The binder covered a largely helical surface of an XRE family transcriptional regulator, where leucine, methionine and valine side chains lay around a histidine, with charged residues nearby. All structures and binding effects described here came from computation rather than measurement.

Target sequence: MSTIILMEPRRAADCGQQLKFIAEALNLRQIDLAHVYQIDRQDLGKAYHGQKMIPARCVHAHMLLLELAHRRVTSQEVA

Starting binder, a 126-residue nanobody: EVQLLESGGGEVQPGGSLRLSCAASGFTGPIPAMSWYRQAPGKQREWVSTIMLSGRPVYAESVKGRFTISRDNAKNTLYLQMSSLRAEDTAVYYCAASTLSSSDIPNIVDTLGIYWGQGTLVTVKP

Numbering runs sequentially along each chain, not by an antibody scheme, and residues belong to the binder unless marked as the target's. At the start, Ser35, Tyr37, Ser98 and Ile114 gathered around target His60. Of the three binding loops, CDR1 also rested on target Leu64, CDR2 met target Met63 and Glu67, and CDR3 reached across to the stretch from target Leu26 to Val36. Each variant was built on, and compared with, the best design so far, called the working design.

## Variant 1

The first variant combined p.Ser35Ala, p.Ser98Ile and p.Leu100Ile. The prediction was much weaker binding. Both serines had lain against target His60, Ser35 with a hydrogen bond, and Leu100 had touched target Leu64. The variant could not be placed reliably on the target, so its new contacts were unknown. Removing hydroxyls and adding bulk beside the histidine may have hurt, but no swap was tested separately.

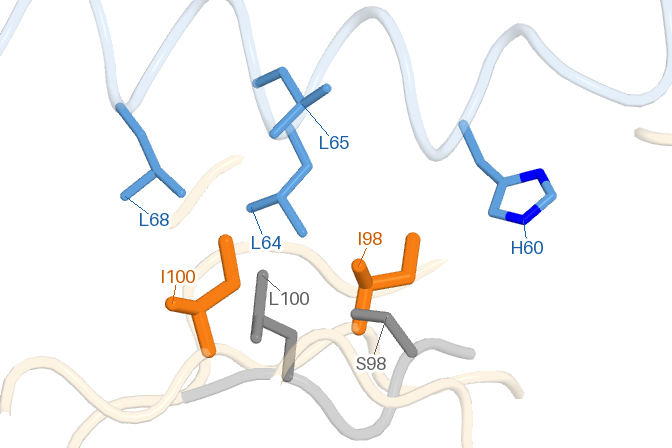
The swaps p.Ser98Ile and p.Leu100Ile, with old side chains in gray, new ones in orange, and target His60, Leu64, Leu65 and Leu68 in blue. Here and below, any dashes link polar atoms that lie close in one sampled model; the text goes by what most predictions agree on, which may be fewer bonds.

## Variant 2

When edited by p.Arg56Ile and p.Val109Leu, the binder was expected to bind far less strongly. Arg56 had formed a salt bridge with target Glu67, and Val109 had sat against target Asp32 and His35. No dependable bound structure emerged. Isoleucine cannot pair with a carboxylate and leucine needs more room than valine, so either swap could have been responsible.

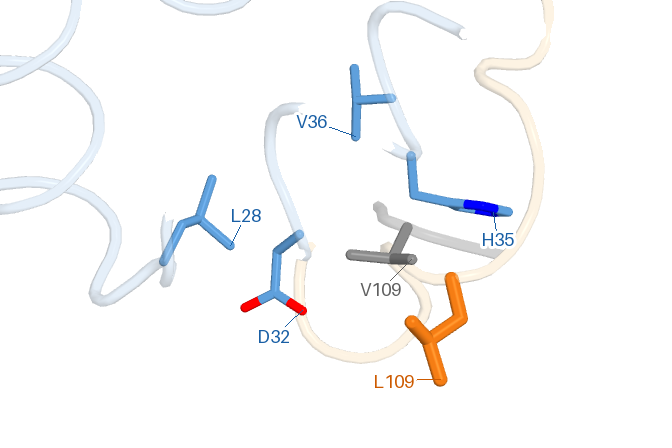
The swap p.Val109Leu beside target Asp32, His35 and Val36.

## Variant 3

After p.Val58Ala, predicted affinity held about steady. Valine had leaned on target Met63, whereas alanine touched target Glu8. The position apparently tolerated a smaller side chain, trading one contact for another. The starting sequence remained the working design.

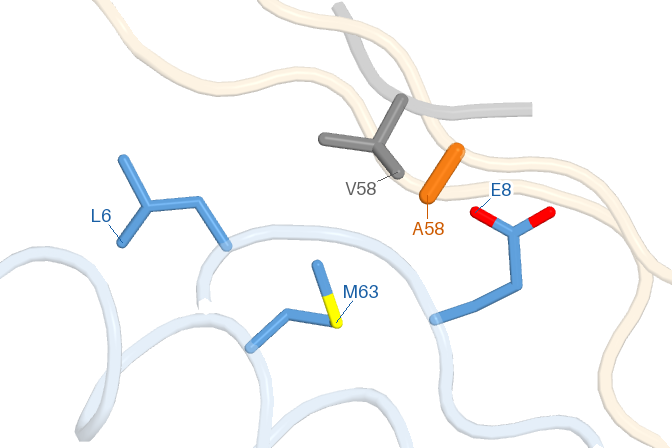
The swap p.Val58Ala with target Leu6, Glu8 and Met63.

## Variant 4

Together, p.Met34Ser, p.Ala97Tyr and p.Val109His left a much weaker predicted binder. Met34 and Ala97 had only grazed target His60, while Val109 had contacted target Asp32 and His35. The new complex was too uncertain to interpret. Residues like these at 34 and 97 usually face a nanobody's core, so disturbed folding was as plausible as crowding at 109.

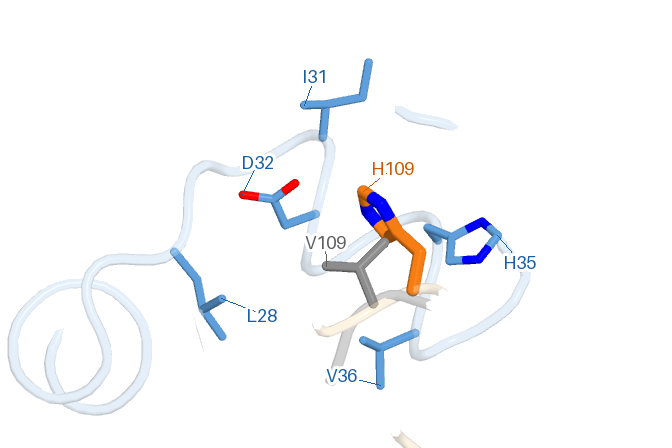
The swap p.Val109His near target Ile31, Asp32 and His35.

## Variant 5

This variant carried p.Pro106Ser alone. The prediction was much stronger binding. Neither proline nor serine kept a lasting contact with the target, so the contacts did not explain the gain. Proline restricts the backbone, and replacing it may have let CDR3 settle more comfortably. This became the working design.

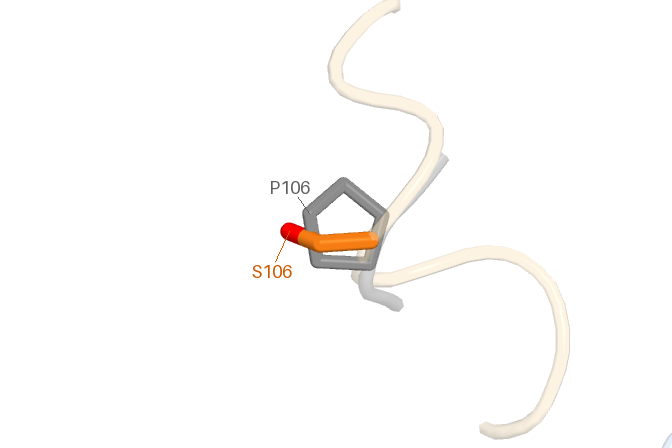
The swap p.Pro106Ser, with no target residue near enough to draw.

## Variant 6

With p.Met52Val and p.Ile108Val, the binder was expected to bind less strongly. In CDR2, Val52 retained methionine's contacts with target Met63 and Glu67 but not target Leu64. In CDR3, Ile108 had rested on target Leu65, which valine only brushed. Elsewhere, Tyr37 lost a hydrogen bond to the backbone of target Ala56, and Glu61 lost its salt bridge with target Arg10. Shortening both side chains may have shifted the fit, despite new contacts from Val58 and Leu112.

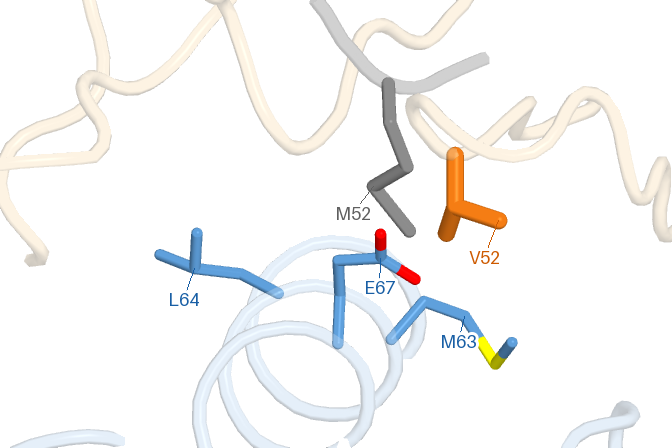
The swap p.Met52Val against target Met63, Leu64 and Glu67.

## Variant 7

As a result of p.Ile108Val and p.Leu112Asp, computed affinity fell sharply. Ile108 had contacted target Leu65, and Leu112 had lain loosely by target Val36, Ala61 and Leu64. No trustworthy arrangement was found for the variant. Bringing a carboxylate into these nonpolar surroundings was a likely cost, although the aspartate was never tried alone.

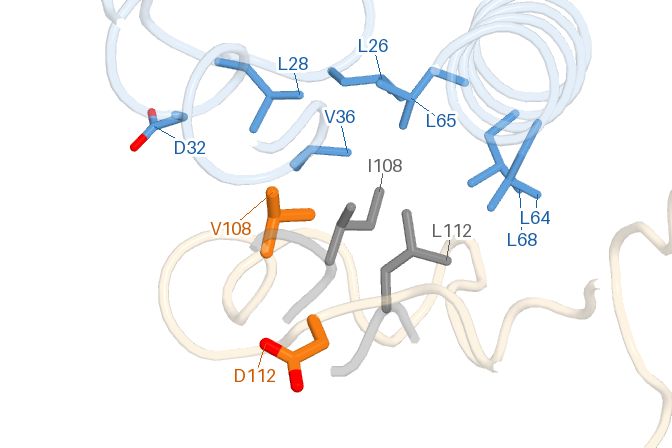
The swaps p.Ile108Val and p.Leu112Asp near target Val36, Leu64 and Leu65.

## Variant 8

The CDR3 swaps p.Ser98Thr, p.Val109Glu and p.Ile114Thr left a far weaker predicted binder. Ser98 had hydrogen-bonded to target His60, Ile114 had touched target His60 and Ala61, and Val109 had nestled against target Asp32, His35 and Val36. The variant's position on the target was unresolved. Repulsion between Glu109 and target Asp32 was one possible cause, and disruption around target His60 another.

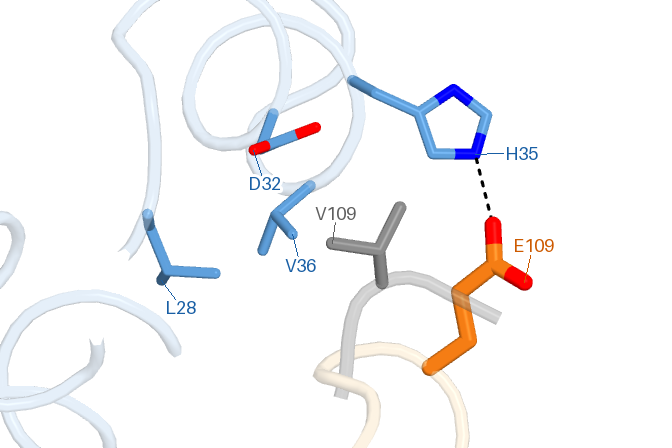
The swap p.Val109Glu beside target Asp32, His35 and Val36.

## Variant 9

Next came p.Pro57Thr in CDR2. The prediction was essentially unchanged binding. Neither residue engaged the target consistently. Nearby Ser54 gained a hydrogen bond to target Glu67, showing that an added bond need not improve a design. The swap was not adopted.

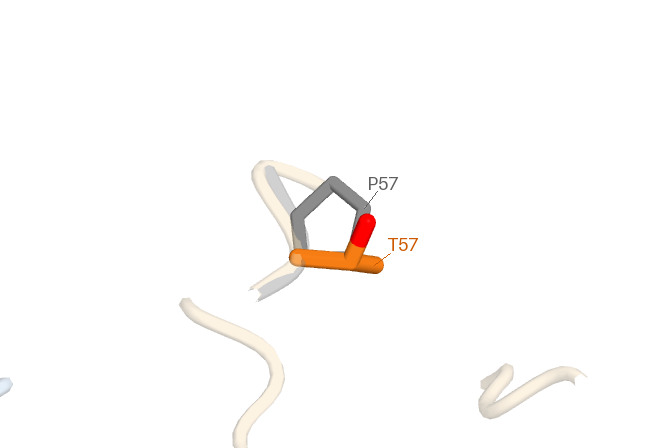
The swap p.Pro57Thr, with no target residue within drawing range.

## Variant 10

Once edited by p.Met34Ser, p.Ile105Arg and p.Leu112Ile, the binder was expected to bind much less strongly. Ile105 in CDR3 had packed against target Leu26 and Arg72, whereas arginine left the leucine and only skimmed target Arg72. Position 34 stayed marginal to the interface, Ile112 settled on target Leu64, and Ile108 lost target Leu65. Exchanging nonpolar packing for a positive charge near another arginine probably contributed, though the swaps were not separated.

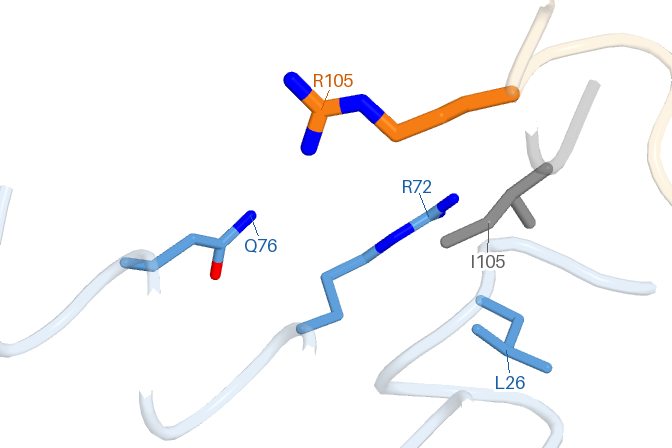
The swap p.Ile105Arg with target Leu26, Arg72 and Gln76.

## Variant 11

As a result of p.Pro32Glu, p.Met52Val and p.Val58Ala, predicted affinity increased. Glu32 in CDR1 kept proline's contact with target Leu64 and added a salt bridge to target Arg71. Val52 held target Met63 and Glu67 but gave up target Leu64, while Ala58 kept target Met63 and exchanged target Met7 for Glu8.

Around them, Ser54 gained a hydrogen bond to target Glu67, and target Glu8 acquired a salt bridge with Lys64 and a hydrogen bond with the Tyr59 backbone. Tyr37 lost some of its bonding to the target's backbone. The new polar pairings may have outweighed the losses, but no single swap could be credited. All three entered the working design.

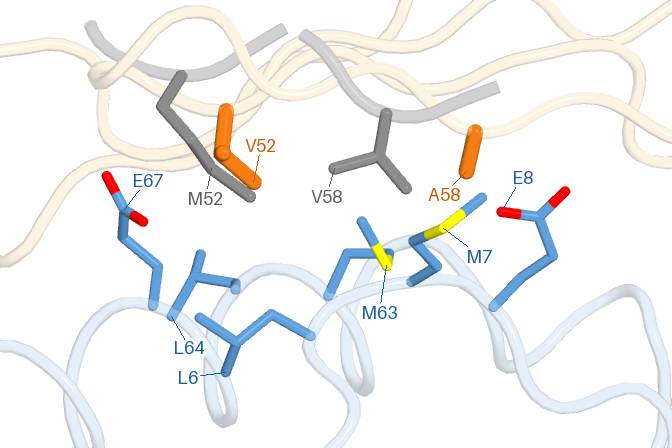
The swaps p.Met52Val and p.Val58Ala near target Glu8, Met63 and Glu67.

## Variant 12

The pair p.Glu32Asp and p.Ile105Val left a weaker predicted binder. Asp32 preserved both the contact with target Leu64 and the salt bridge to target Arg71. Val105, however, scarcely reached target Leu26, where isoleucine had packed, and Tyr59 lost its bond to target Glu8. Both swaps kept their chemical character while losing a carbon, suggesting that reach mattered at one or both positions.

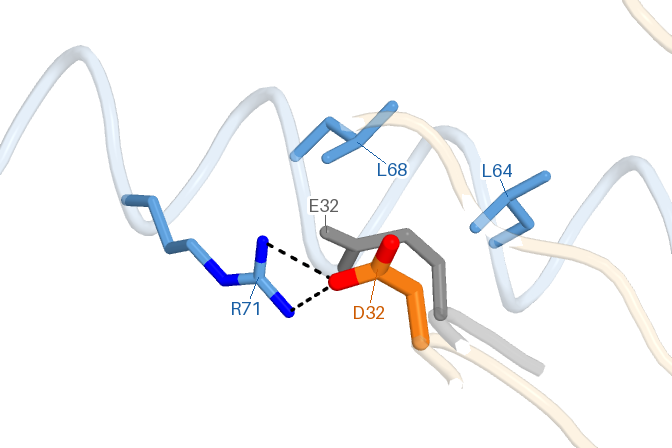
The swap p.Glu32Asp with target Leu64, Leu68 and Arg71.

## Variant 13

This variant joined p.Ile105Leu, p.Ile108Val and p.Gly113Arg in CDR3. The prediction was little change in binding. Position 105 moved from target Leu26 to target Leu68 and Arg72. Position 108, previously against target Leu28, Leu65 and Leu68, kept only the last, and position 113 had no persistent partner before or after. The loop seemed to accept an alternative packing, and the working design stood.

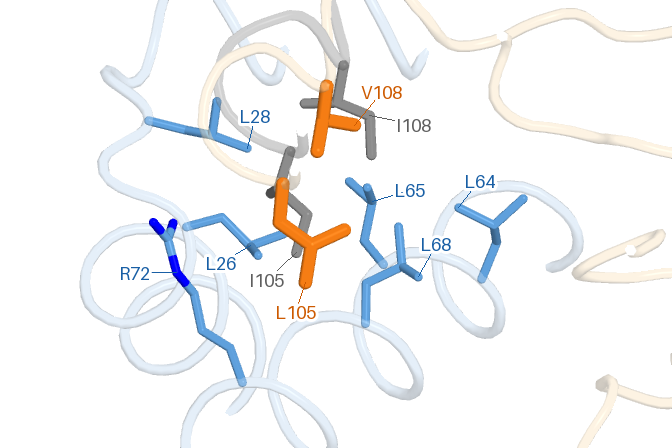
The swaps p.Ile108Val and p.Ile105Leu among target Leu26, Leu28, Leu68 and Arg72.

## Variant 14

Given p.Ile108Val alone, the binder was expected to bind about as strongly. Valine retained target Leu28 but released target Leu65 and Leu68. Isoleucine's extra reach therefore appeared dispensable here, hinting that this swap alone had not caused the losses in variants 6 and 7, although their background differed. Ile108 was kept.

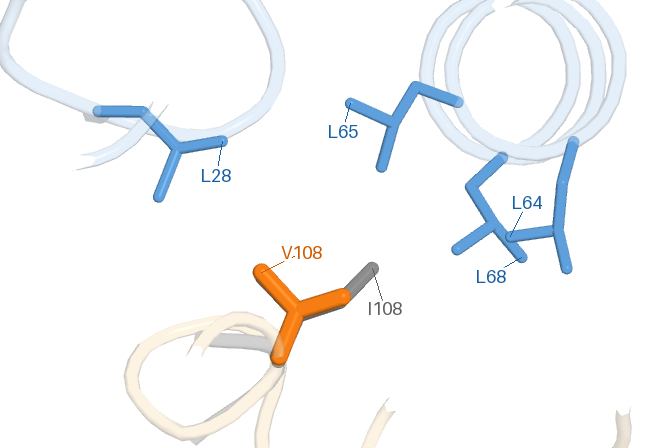
The swap p.Ile108Val beside target Leu28, Leu65 and Leu68.

## Variant 15

As a result of p.Val52Phe, p.Pro57Thr and p.Ala58Val, modelled affinity decreased. Phe52 reached only valine's existing partners, target Met63 and Glu67. Thr57 lost proline's faint contacts, and Val58 kept target Met63 but not target Glu8. Tyr37 recovered its bonds to the target's backbone, yet Ser54 lost its bond to target Glu67, Thr50 left target Met63 and Glu32 left target Leu64. Extra bulk in CDR2 may have changed how the binder sat.

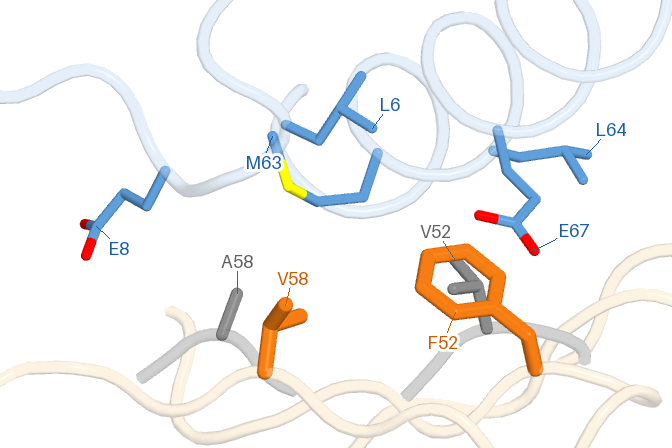
The swaps p.Val52Phe and p.Ala58Val near target Glu8, Met63 and Glu67.

## Variant 16

Together, p.Pro57Thr and p.Ile114Asn left a stronger predicted binder. Like proline, Thr57 only brushed target Glu8 and Met63, now along with target Met7. Asn114 gave up isoleucine's contact with target His60. Glu32 gained target Leu68, but other interactions disappeared, including that of Ile108 with target Leu28, so the contacts offered no clear explanation. The threonine swap had been neutral alone, but in an earlier background, leaving the credit unassigned. Both swaps joined the working design.

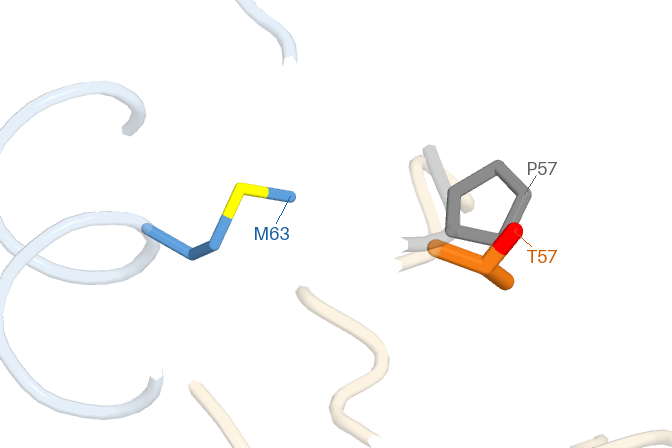
The swap p.Pro57Thr beside target Met63.

## Variant 17

Here the swap was p.Thr50Gln in CDR2. The prediction was much weaker binding. Thr50 had fitted against target Met63, and the glutamine variant yielded no credible complex. A longer polar side chain may have found neither room nor a hydrogen-bond partner there. The swap was discarded.

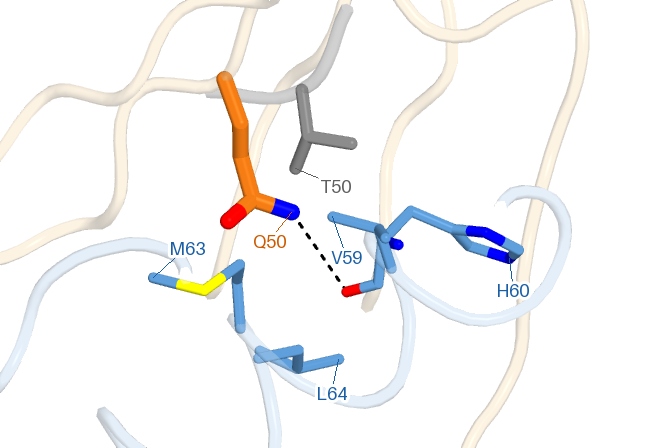
The swap p.Thr50Gln with target Val59, His60, Met63 and Leu64.

## The resulting design

Variant 16 was the best overall and was predicted to bind far more strongly than the starting nanobody. It carried p.Pro32Glu, p.Met52Val, p.Pro57Thr, p.Val58Ala, p.Pro106Ser and p.Ile114Asn.

Final sequence: EVQLLESGGGEVQPGGSLRLSCAASGFTGPIEAMSWYRQAPGKQREWVSTIVLSGRTAYAESVKGRFTISRDNAKNTLYLQMSSLRAEDTAVYYCAASTLSSSDISNIVDTLGNYWGQGTLVTVKP

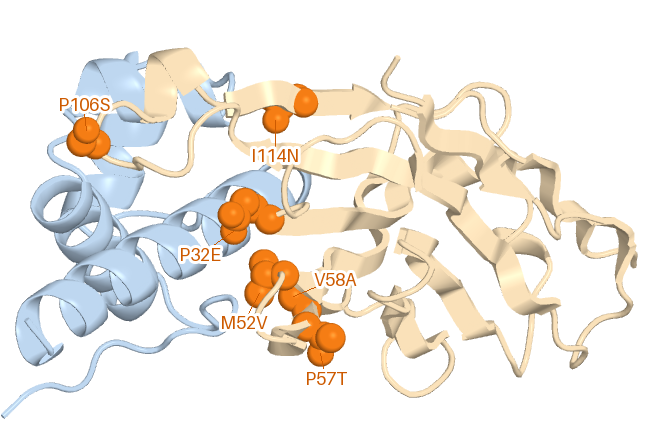
The whole final complex, with the target in pale blue, the binder in pale orange and side chains changed from the start as orange spheres.

The predictions favored small hydroxyl groups at Ser35 and Ser98 to bond with target His60, with aromatic Tyr37 and Trp47 on the same helix. Around target Met63 they favored compact residues: Thr50, Val52 and Ala58. Charged target residues had complementary partners, with Glu32 facing target Arg71, Arg56 and Ser54 facing target Glu67, and Lys64 facing target Glu8. In CDR3, aliphatic side chains at 100, 105, 108 and 112 covered the target's leucine-rich patch and neighboring Arg72, while Val109 sat against target Asp32 and His35. Serine in place of Pro106 gave the only gain traceable to one swap, without any steady contact of its own.

The predictions disfavored glutamine at 50. Evidence from combined swaps, and thus less certain, also argued against adding bulk at 52 and 58, putting charge at 105 or 112, shortening 32 and 105 together, and replacing Ser35, Arg56, Ser98 or Val109.